Side-chain swaps in a minibinder against thioredoxin

The target is thioredoxin from Parachlamydia acanthamoebae.

Target sequence: MNYKNYFSALFLLLSAACFANEDIKTNSENSSKVFYLEEKLVSKEISVDELNDENFSSKIEEGYVLVDFFAPWCGPCRSFGPIFVKVAQDMQGIATFYKLNVDKASKTTSEYQVKSIPTIVLFRDGKEISRHVGSLTEEGLKEFVESNL

Starting binder sequence: DIEELKKKYKKNPKKLREIFKKHFGDNPEMYKELSKLPDEEFVEKAFEILRKMEKYGSLNEEFYKELKKLFNQ

All structures and binding outcomes here are computed predictions rather than measurements.

Problem: Binder Phe24 grazes target Trp73, and Ser58, in a binder loop, rests on target Cys74. How do F24W and S58Y affect the predicted thermodynamic favourability of binding?

Solution: It goes down sharply, and no reliable bound arrangement emerges. The bulkier rings may crowd the interface, though neither swap is tested alone. The starting sequence remains the working design.

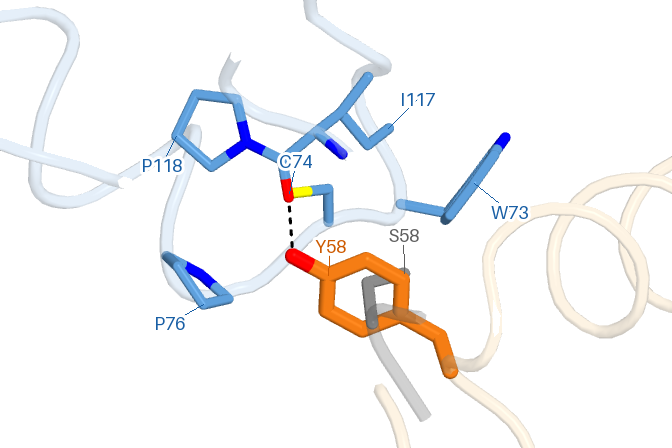
S58Y near target Trp73, Cys74, Pro76 and Ile117, with the old side chain gray, the new one orange and target residues blue. Each close-up shows one of several predicted models, with close polar atoms joined by dashes; the text counts only contacts that most of the models share.

Problem: In binder helix 4, Ile49 lies against target Trp73 and Lys55 brushes target Lys115. Could I49V with K55S give a tighter hold?

Solution: No, the predicted hold is looser, so the mutant is dropped. Its placement is uncertain, but the shorter valine may cover less of the tryptophan ring.

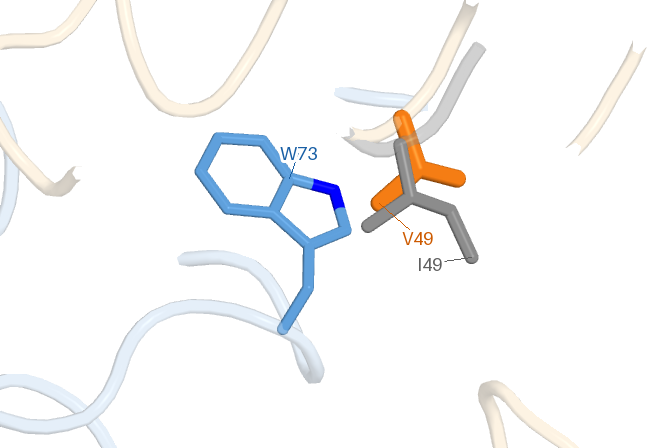
I49V beside target Trp73.

Problem: Binder Phe24 skims target Trp73. Tyr56, in binder helix 4, touches target Trp73, Val102, Thr109, Ser116 and Ile117, sharing a backbone hydrogen bond with the last. Does the F24E, Y56M mutant bind more poorly than the working design, as my colleague thinks?

Solution: Yes, predicted binding is far poorer, with no convincing complex, and neither swap is kept. Methionine may fail to replace the broad aromatic ring, while a charge at position 24 could disturb the binder's own packing.

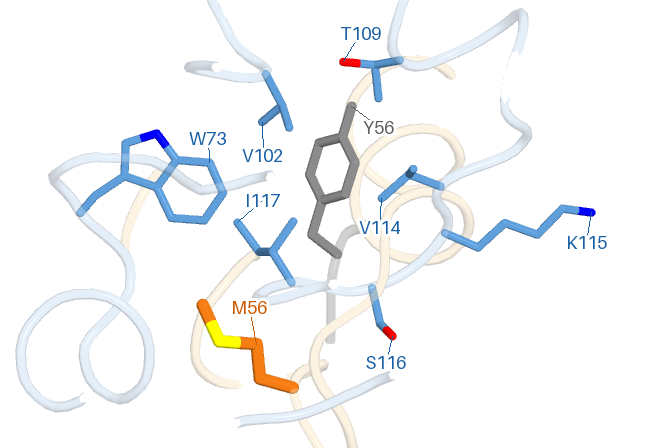
Y56M overlaid on the earlier pose, among target Trp73, Val102, Thr109, Ser116 and Ile117.

Problem: Binder loop residue Asn27 hydrogen-bonds to the backbone of target Pro72 and leans on target Arg78, while binder Met53 meets target Trp73. Statement: N27L with M53L would impair recognition. True?

Solution: True, predicted recognition is greatly impaired, and the working design stands. The mutant cannot be placed reliably. Leucine lacks both asparagine's hydrogen-bonding amide and methionine's flexible reach, and either loss could matter.

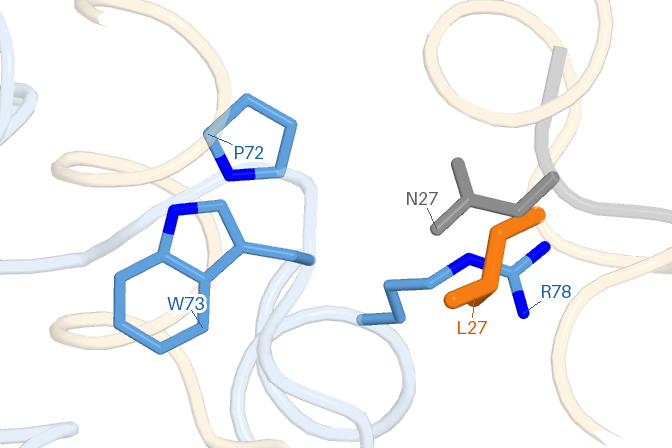
N27L overlaid on the earlier pose, near target Pro72, Trp73 and Arg78.

Problem: Binder Lys55 only just reaches target Lys115, and binder Ser58 sits against target Cys74. Determine whether binding rises after K55Y and S58V.

Solution: Yes, predicted binding rises, and this mutant becomes the working design. Tyr55 remains marginal, but Val58 nestles among target Trp73, Cys74, Pro76 and Ile117. Binder Tyr56 gains contact with target Lys115 and loses its backbone hydrogen bond. Valine's fit to a nonpolar patch may help, although the swaps are not separated.

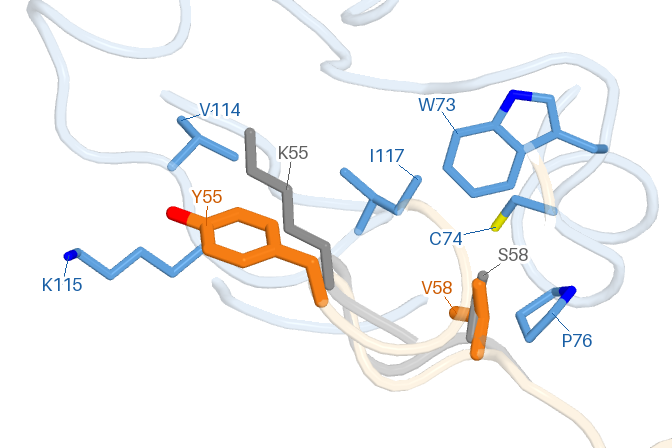
S58V and K55Y with target Trp73, Cys74, Pro76, Lys115 and Ile117.

Problem: Met30, in binder helix 3, presses on target Trp73, while Glu66, in helix 5, has no lasting target contact. How do M30L and E66D affect the predicted favourability of binding?

Solution: It is essentially unaffected, and the swaps are not adopted. Leu30 still meets the tryptophan and Asp66 stays off the target, suggesting that another hydrophobic side chain can serve at position 30 in this design.

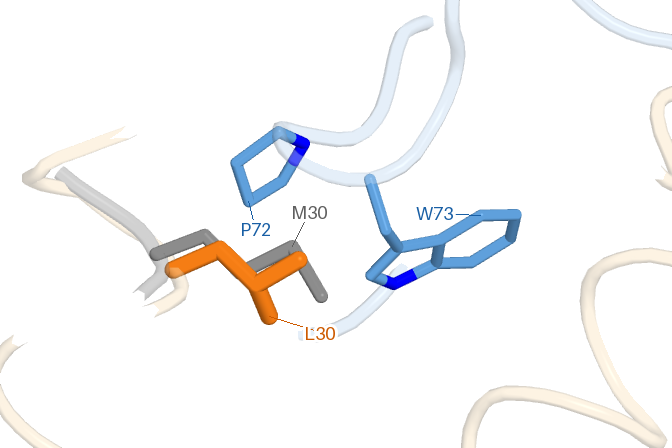
M30L beside target Pro72 and Trp73.

Problem: Binder Met53 and Tyr56 both touch target Trp73, and the tyrosine also reaches target Val102, Thr109 and Lys115 through Ile117. Could M53S with Y56E tighten the hold?

Solution: No, the modelled hold is much looser, and both swaps are discarded. No dependable complex is found. A small hydroxyl and a carboxylate probably make poor substitutes for large, mostly nonpolar side chains around a tryptophan.

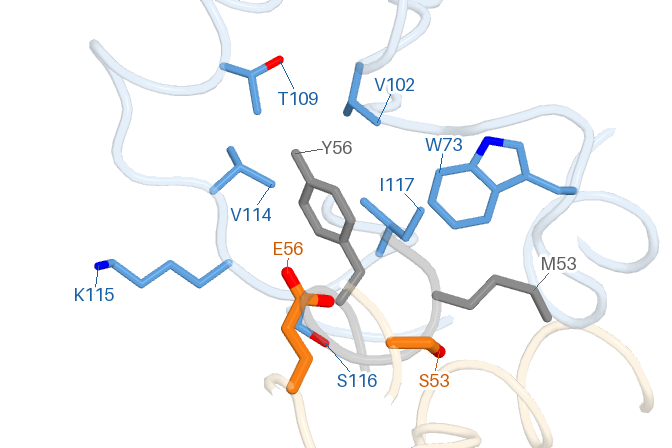
Y56E and M53S overlaid on the earlier pose, with target Trp73, Val102, Lys115 and Ile117.

Problem: Binder Met30 and Lys52 contact target Trp73, and the lysine forms a salt bridge with target Asp103. My colleague expects M30F with K52N to weaken binding. Do you agree?

Solution: No, computed binding is comparable, and the working design is unchanged. Both new residues touch Trp73, Phe30 adds target Pro72, and Asn52 hydrogen-bonds to Asp103. These contacts may offset the lost salt bridge.

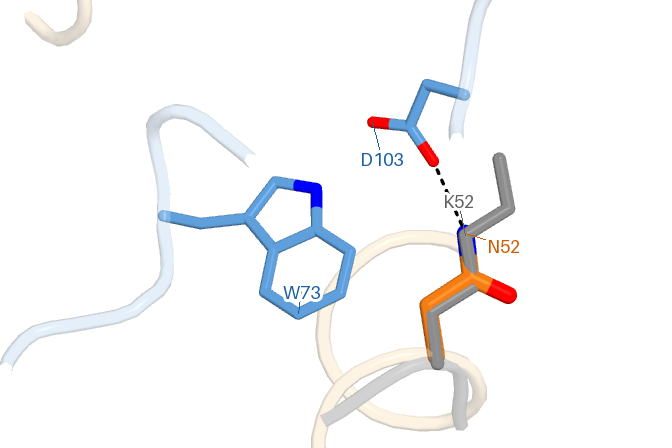
K52N beside target Trp73 and Asp103.

Problem: In binder helix 3, Met30 rests on target Trp73, while Leu34 makes no regular target contact. Statement: M30L with L34T would impair recognition. True?

Solution: Not true; predicted recognition stays steady, and neither swap is kept. Leu30 preserves the tryptophan contact and Thr34 stays clear, so the interface probably changes little.

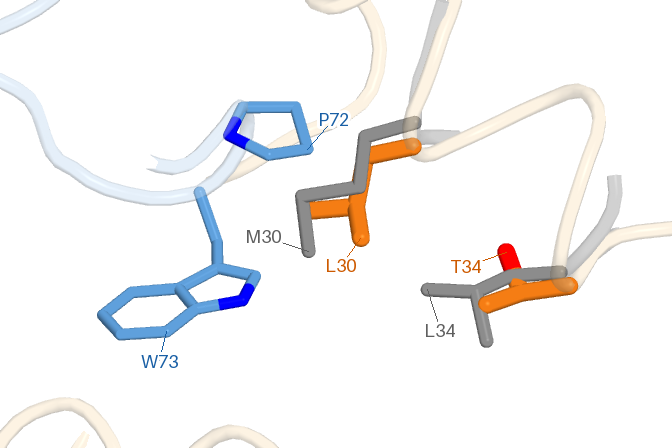
M30L and L34T with target Pro72 and Trp73.

Problem: Binder Met30 contacts target Trp73, and binder Tyr56 spans that ring and the target loop around Ser116. Determine whether binding rises after M30Q and Y56H.

Solution: No, computed binding falls steeply, so the mutant is dropped. Its position on the target is unresolved. Both replacements are more polar, and histidine is smaller than tyrosine, so nonpolar packing plausibly suffers.

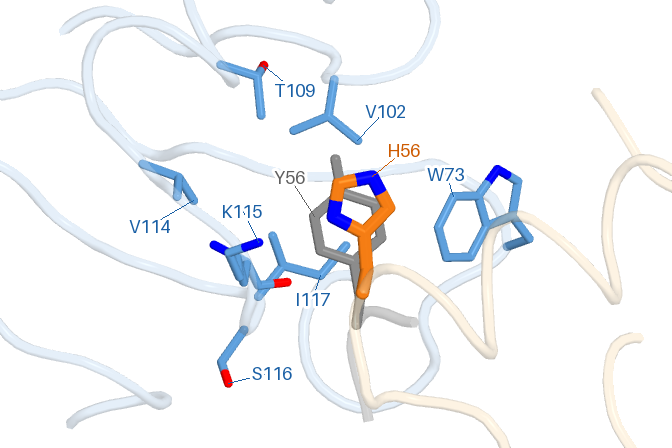
Y56H among target Trp73, Val102, Lys115, Ser116 and Ile117.

Problem: Phe24, in binder helix 2, grazes target Trp73, and binder Val58 meets target Trp73, Cys74, Pro76 and Ile117. How do F24V and V58A affect the predicted favourability of binding?

Solution: It goes down, and the working design stands. Val24 leaves the target and Ala58 reaches only Cys74, although binder Tyr56 regains its backbone hydrogen bond to Ile117. The smaller side chains probably bury less nonpolar surface.

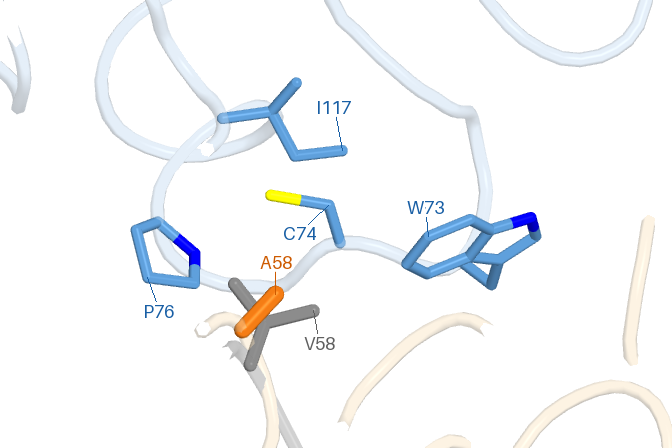
V58A near target Trp73, Cys74, Pro76 and Ile117.

Problem: In binder helix 4, Met53 lies on target Trp73 and Tyr55 skims target Lys115. Could M53L with Y55Q give a tighter hold?

Solution: No, the predicted hold is much looser, with no trustworthy complex, and the swaps are discarded. Both Leu53 mutants so far fare badly, hinting that a branched chain fits poorly here, though each carries another swap.

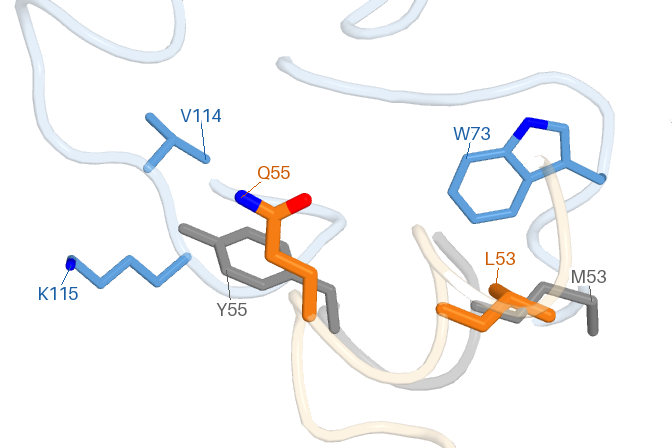
M53L and Y55Q overlaid on the earlier pose, near target Trp73, Val114 and Lys115.

Problem: Binder loop residue Asp26 forms a salt bridge with target Arg78, and binder Val58 covers the patch that includes target Pro76. Does the D26E, V58I mutant bind more poorly, as my colleague thinks?

Solution: Yes, modelled binding is far poorer, and neither swap is kept. Glu26 only brushes Arg78, which now hydrogen-bonds to binder Asn27. Ile58 retains target Trp73, Cys74 and Ile117 but loses Pro76. An extra carbon may spoil the fit at either site.

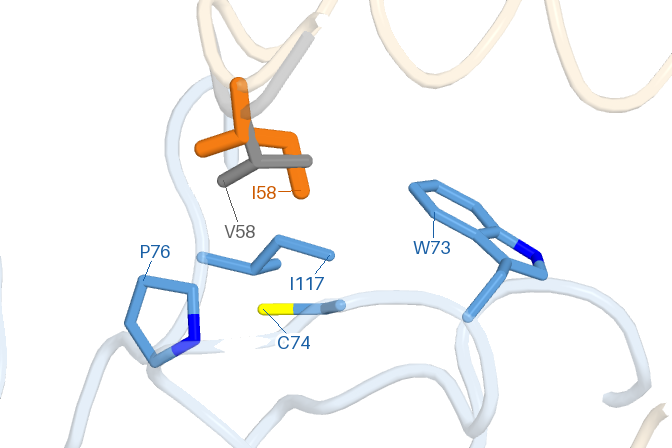
V58I near target Trp73, Cys74, Pro76 and Ile117.

Problem: Binder Arg51, in helix 4, and Phe71, in helix 5, have no lasting target contacts. Statement: R51Y with F71A would impair recognition. True?

Solution: Not true; predicted recognition improves, and this mutant becomes the working design. Neither new residue engages the target, so the contacts do not explain the gain.

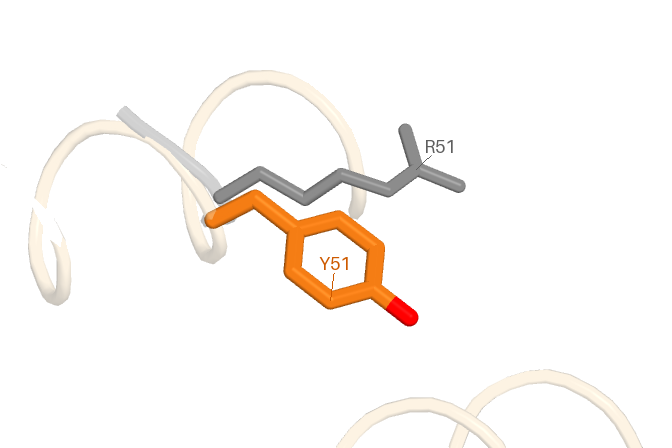
R51Y, with no target residue close enough to be drawn.

Problem: Binder Asp26 now only grazes target Arg78, while binder Met30 rests on target Trp73. Determine whether binding rises after D26E and M30Q.

Solution: No, predicted binding falls sharply, and the mutant is dropped. Binder Glu26 and Asn27 both lose Arg78, and Gln30 touches target Pro72 instead of Trp73. This whole edge of the interface seems to loosen.

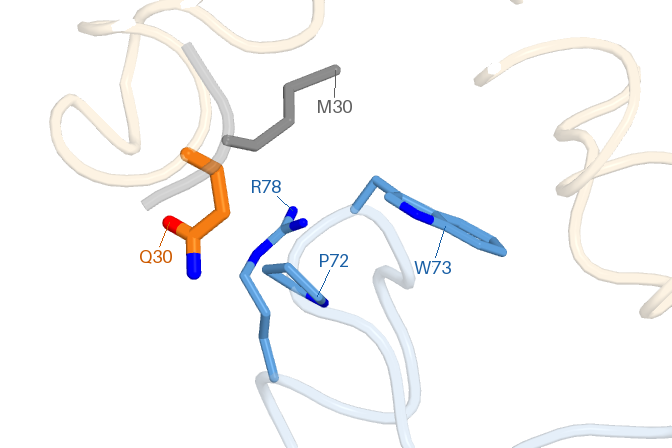
M30Q near target Pro72, Trp73 and Arg78.

Problem: In binder helix 3, Met30 meets target Trp73 and Lys36 stays off the target. How do M30L and K36D affect the predicted favourability of binding?

Solution: It goes down, so the working design stands. Leu30 still touches Trp73 and Asp36 remains clear, leaving the loss unexplained by contacts. The charge reversal might unsettle the binder itself.

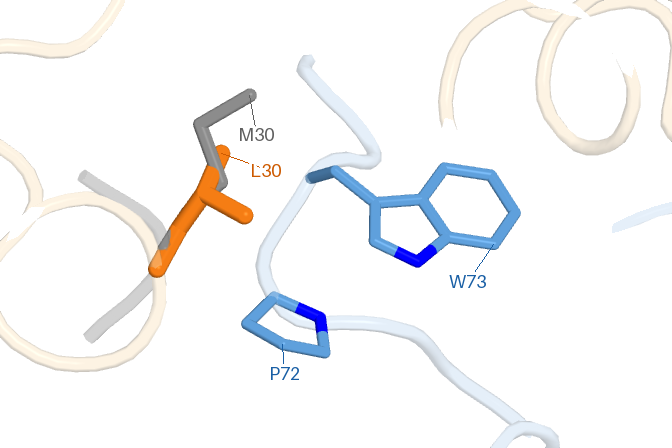
M30L with target Pro72 and Trp73.

Problem: Binder Met30 leans on target Trp73, while Leu70, in binder helix 5, lies outside the interface. Could M30L with L70N tighten the hold?

Solution: No, the computed hold is looser, and the swaps are discarded. Leu30 keeps the tryptophan contact and Asn70 gains none, so the interface offers no explanation. Polar asparagine could weaken the binder's internal packing.

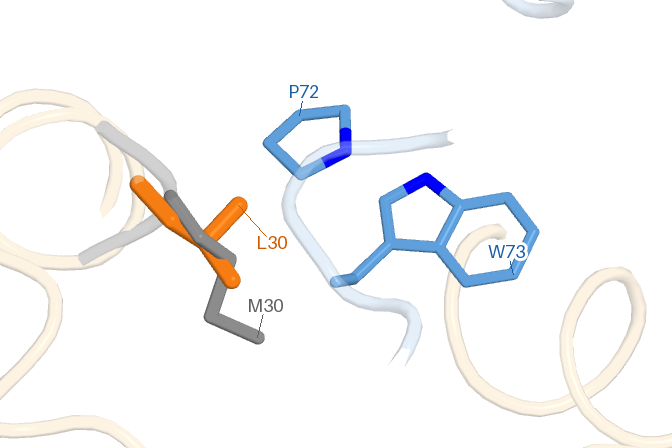
M30L near target Pro72 and Trp73.

Problem: In binder helix 3, Glu29 touches target Pro72 and Met30 touches target Trp73. My colleague expects E29D with M30R to weaken binding. Do you agree?

Solution: Yes, predicted binding is far weaker, and neither swap is adopted. Asp29 loses the target, and Arg30 meets Pro72 instead of Trp73. Aspartate may be too short, and charged arginine ill suited to methionine's nonpolar niche.

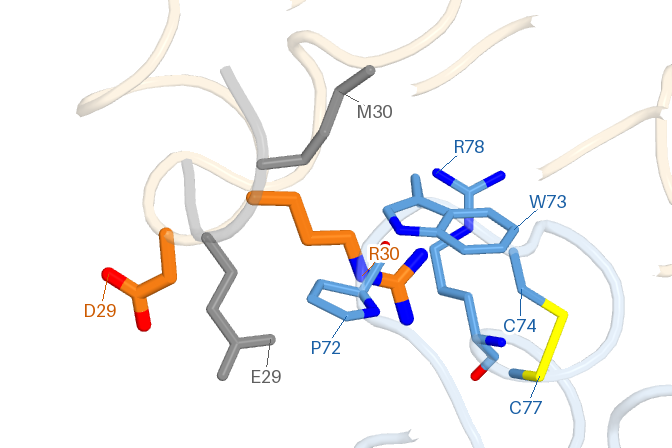
M30R and E29D near target Pro72, Trp73, Cys74 and Arg78.

Problem: Binder Met30 contacts target Trp73, while Lys65, in binder helix 5, has no regular target partner. Statement: M30L with K65Q would impair recognition. True?

Solution: True, modelled recognition is greatly impaired, and the mutant is dropped. With no reliable complex, the cause is unclear. Leu30 is tolerated in an earlier working design, so K65Q or the changed background may matter.

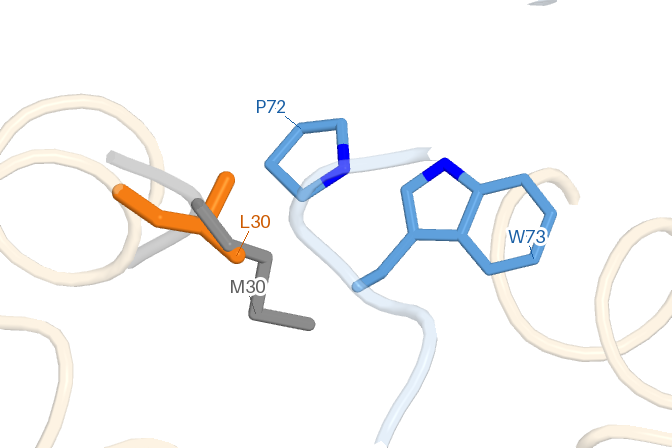
M30L overlaid on the earlier pose, beside target Pro72 and Trp73.

The best design carries R51Y, K55Y, S58V and F71A, and is predicted to bind far better than the starting binder.

Final binder sequence: DIEELKKKYKKNPKKLREIFKKHFGDNPEMYKELSKLPDEEFVEKAFEILYKMEYYGVLNEEFYKELKKLANQ

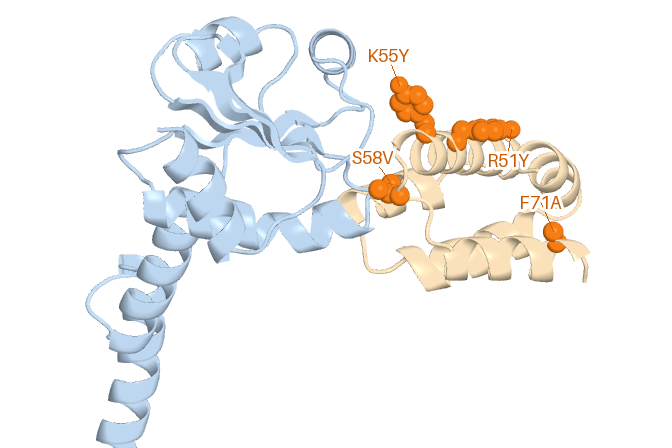
The final complex, with the target pale blue, the binder pale orange and side chains that differ from the start as orange spheres.

The predictions favor a binder that surrounds target Trp73 with nonpolar side chains, here Met30, Ile49 and Met53. They favor a large aromatic, Tyr56, reaching from that ring to target Val102 and Lys115 through Ile117, and a compact hydrophobe, Val58, against target Cys74 and Pro76. Polar contacts line the rim: binder Asn27 hydrogen-bonds to the backbone of target Pro72, and binder Lys52 pairs with target Asp103, although asparagine serves there alongside Phe30.

Because the swaps come in pairs, lessons about single positions remain inferences. Still, the predictions argue against strongly polar or charged residues at binder position 30, replacing Phe24, Met53 or Tyr56, lengthening Asp26, and making Val58 either smaller or larger.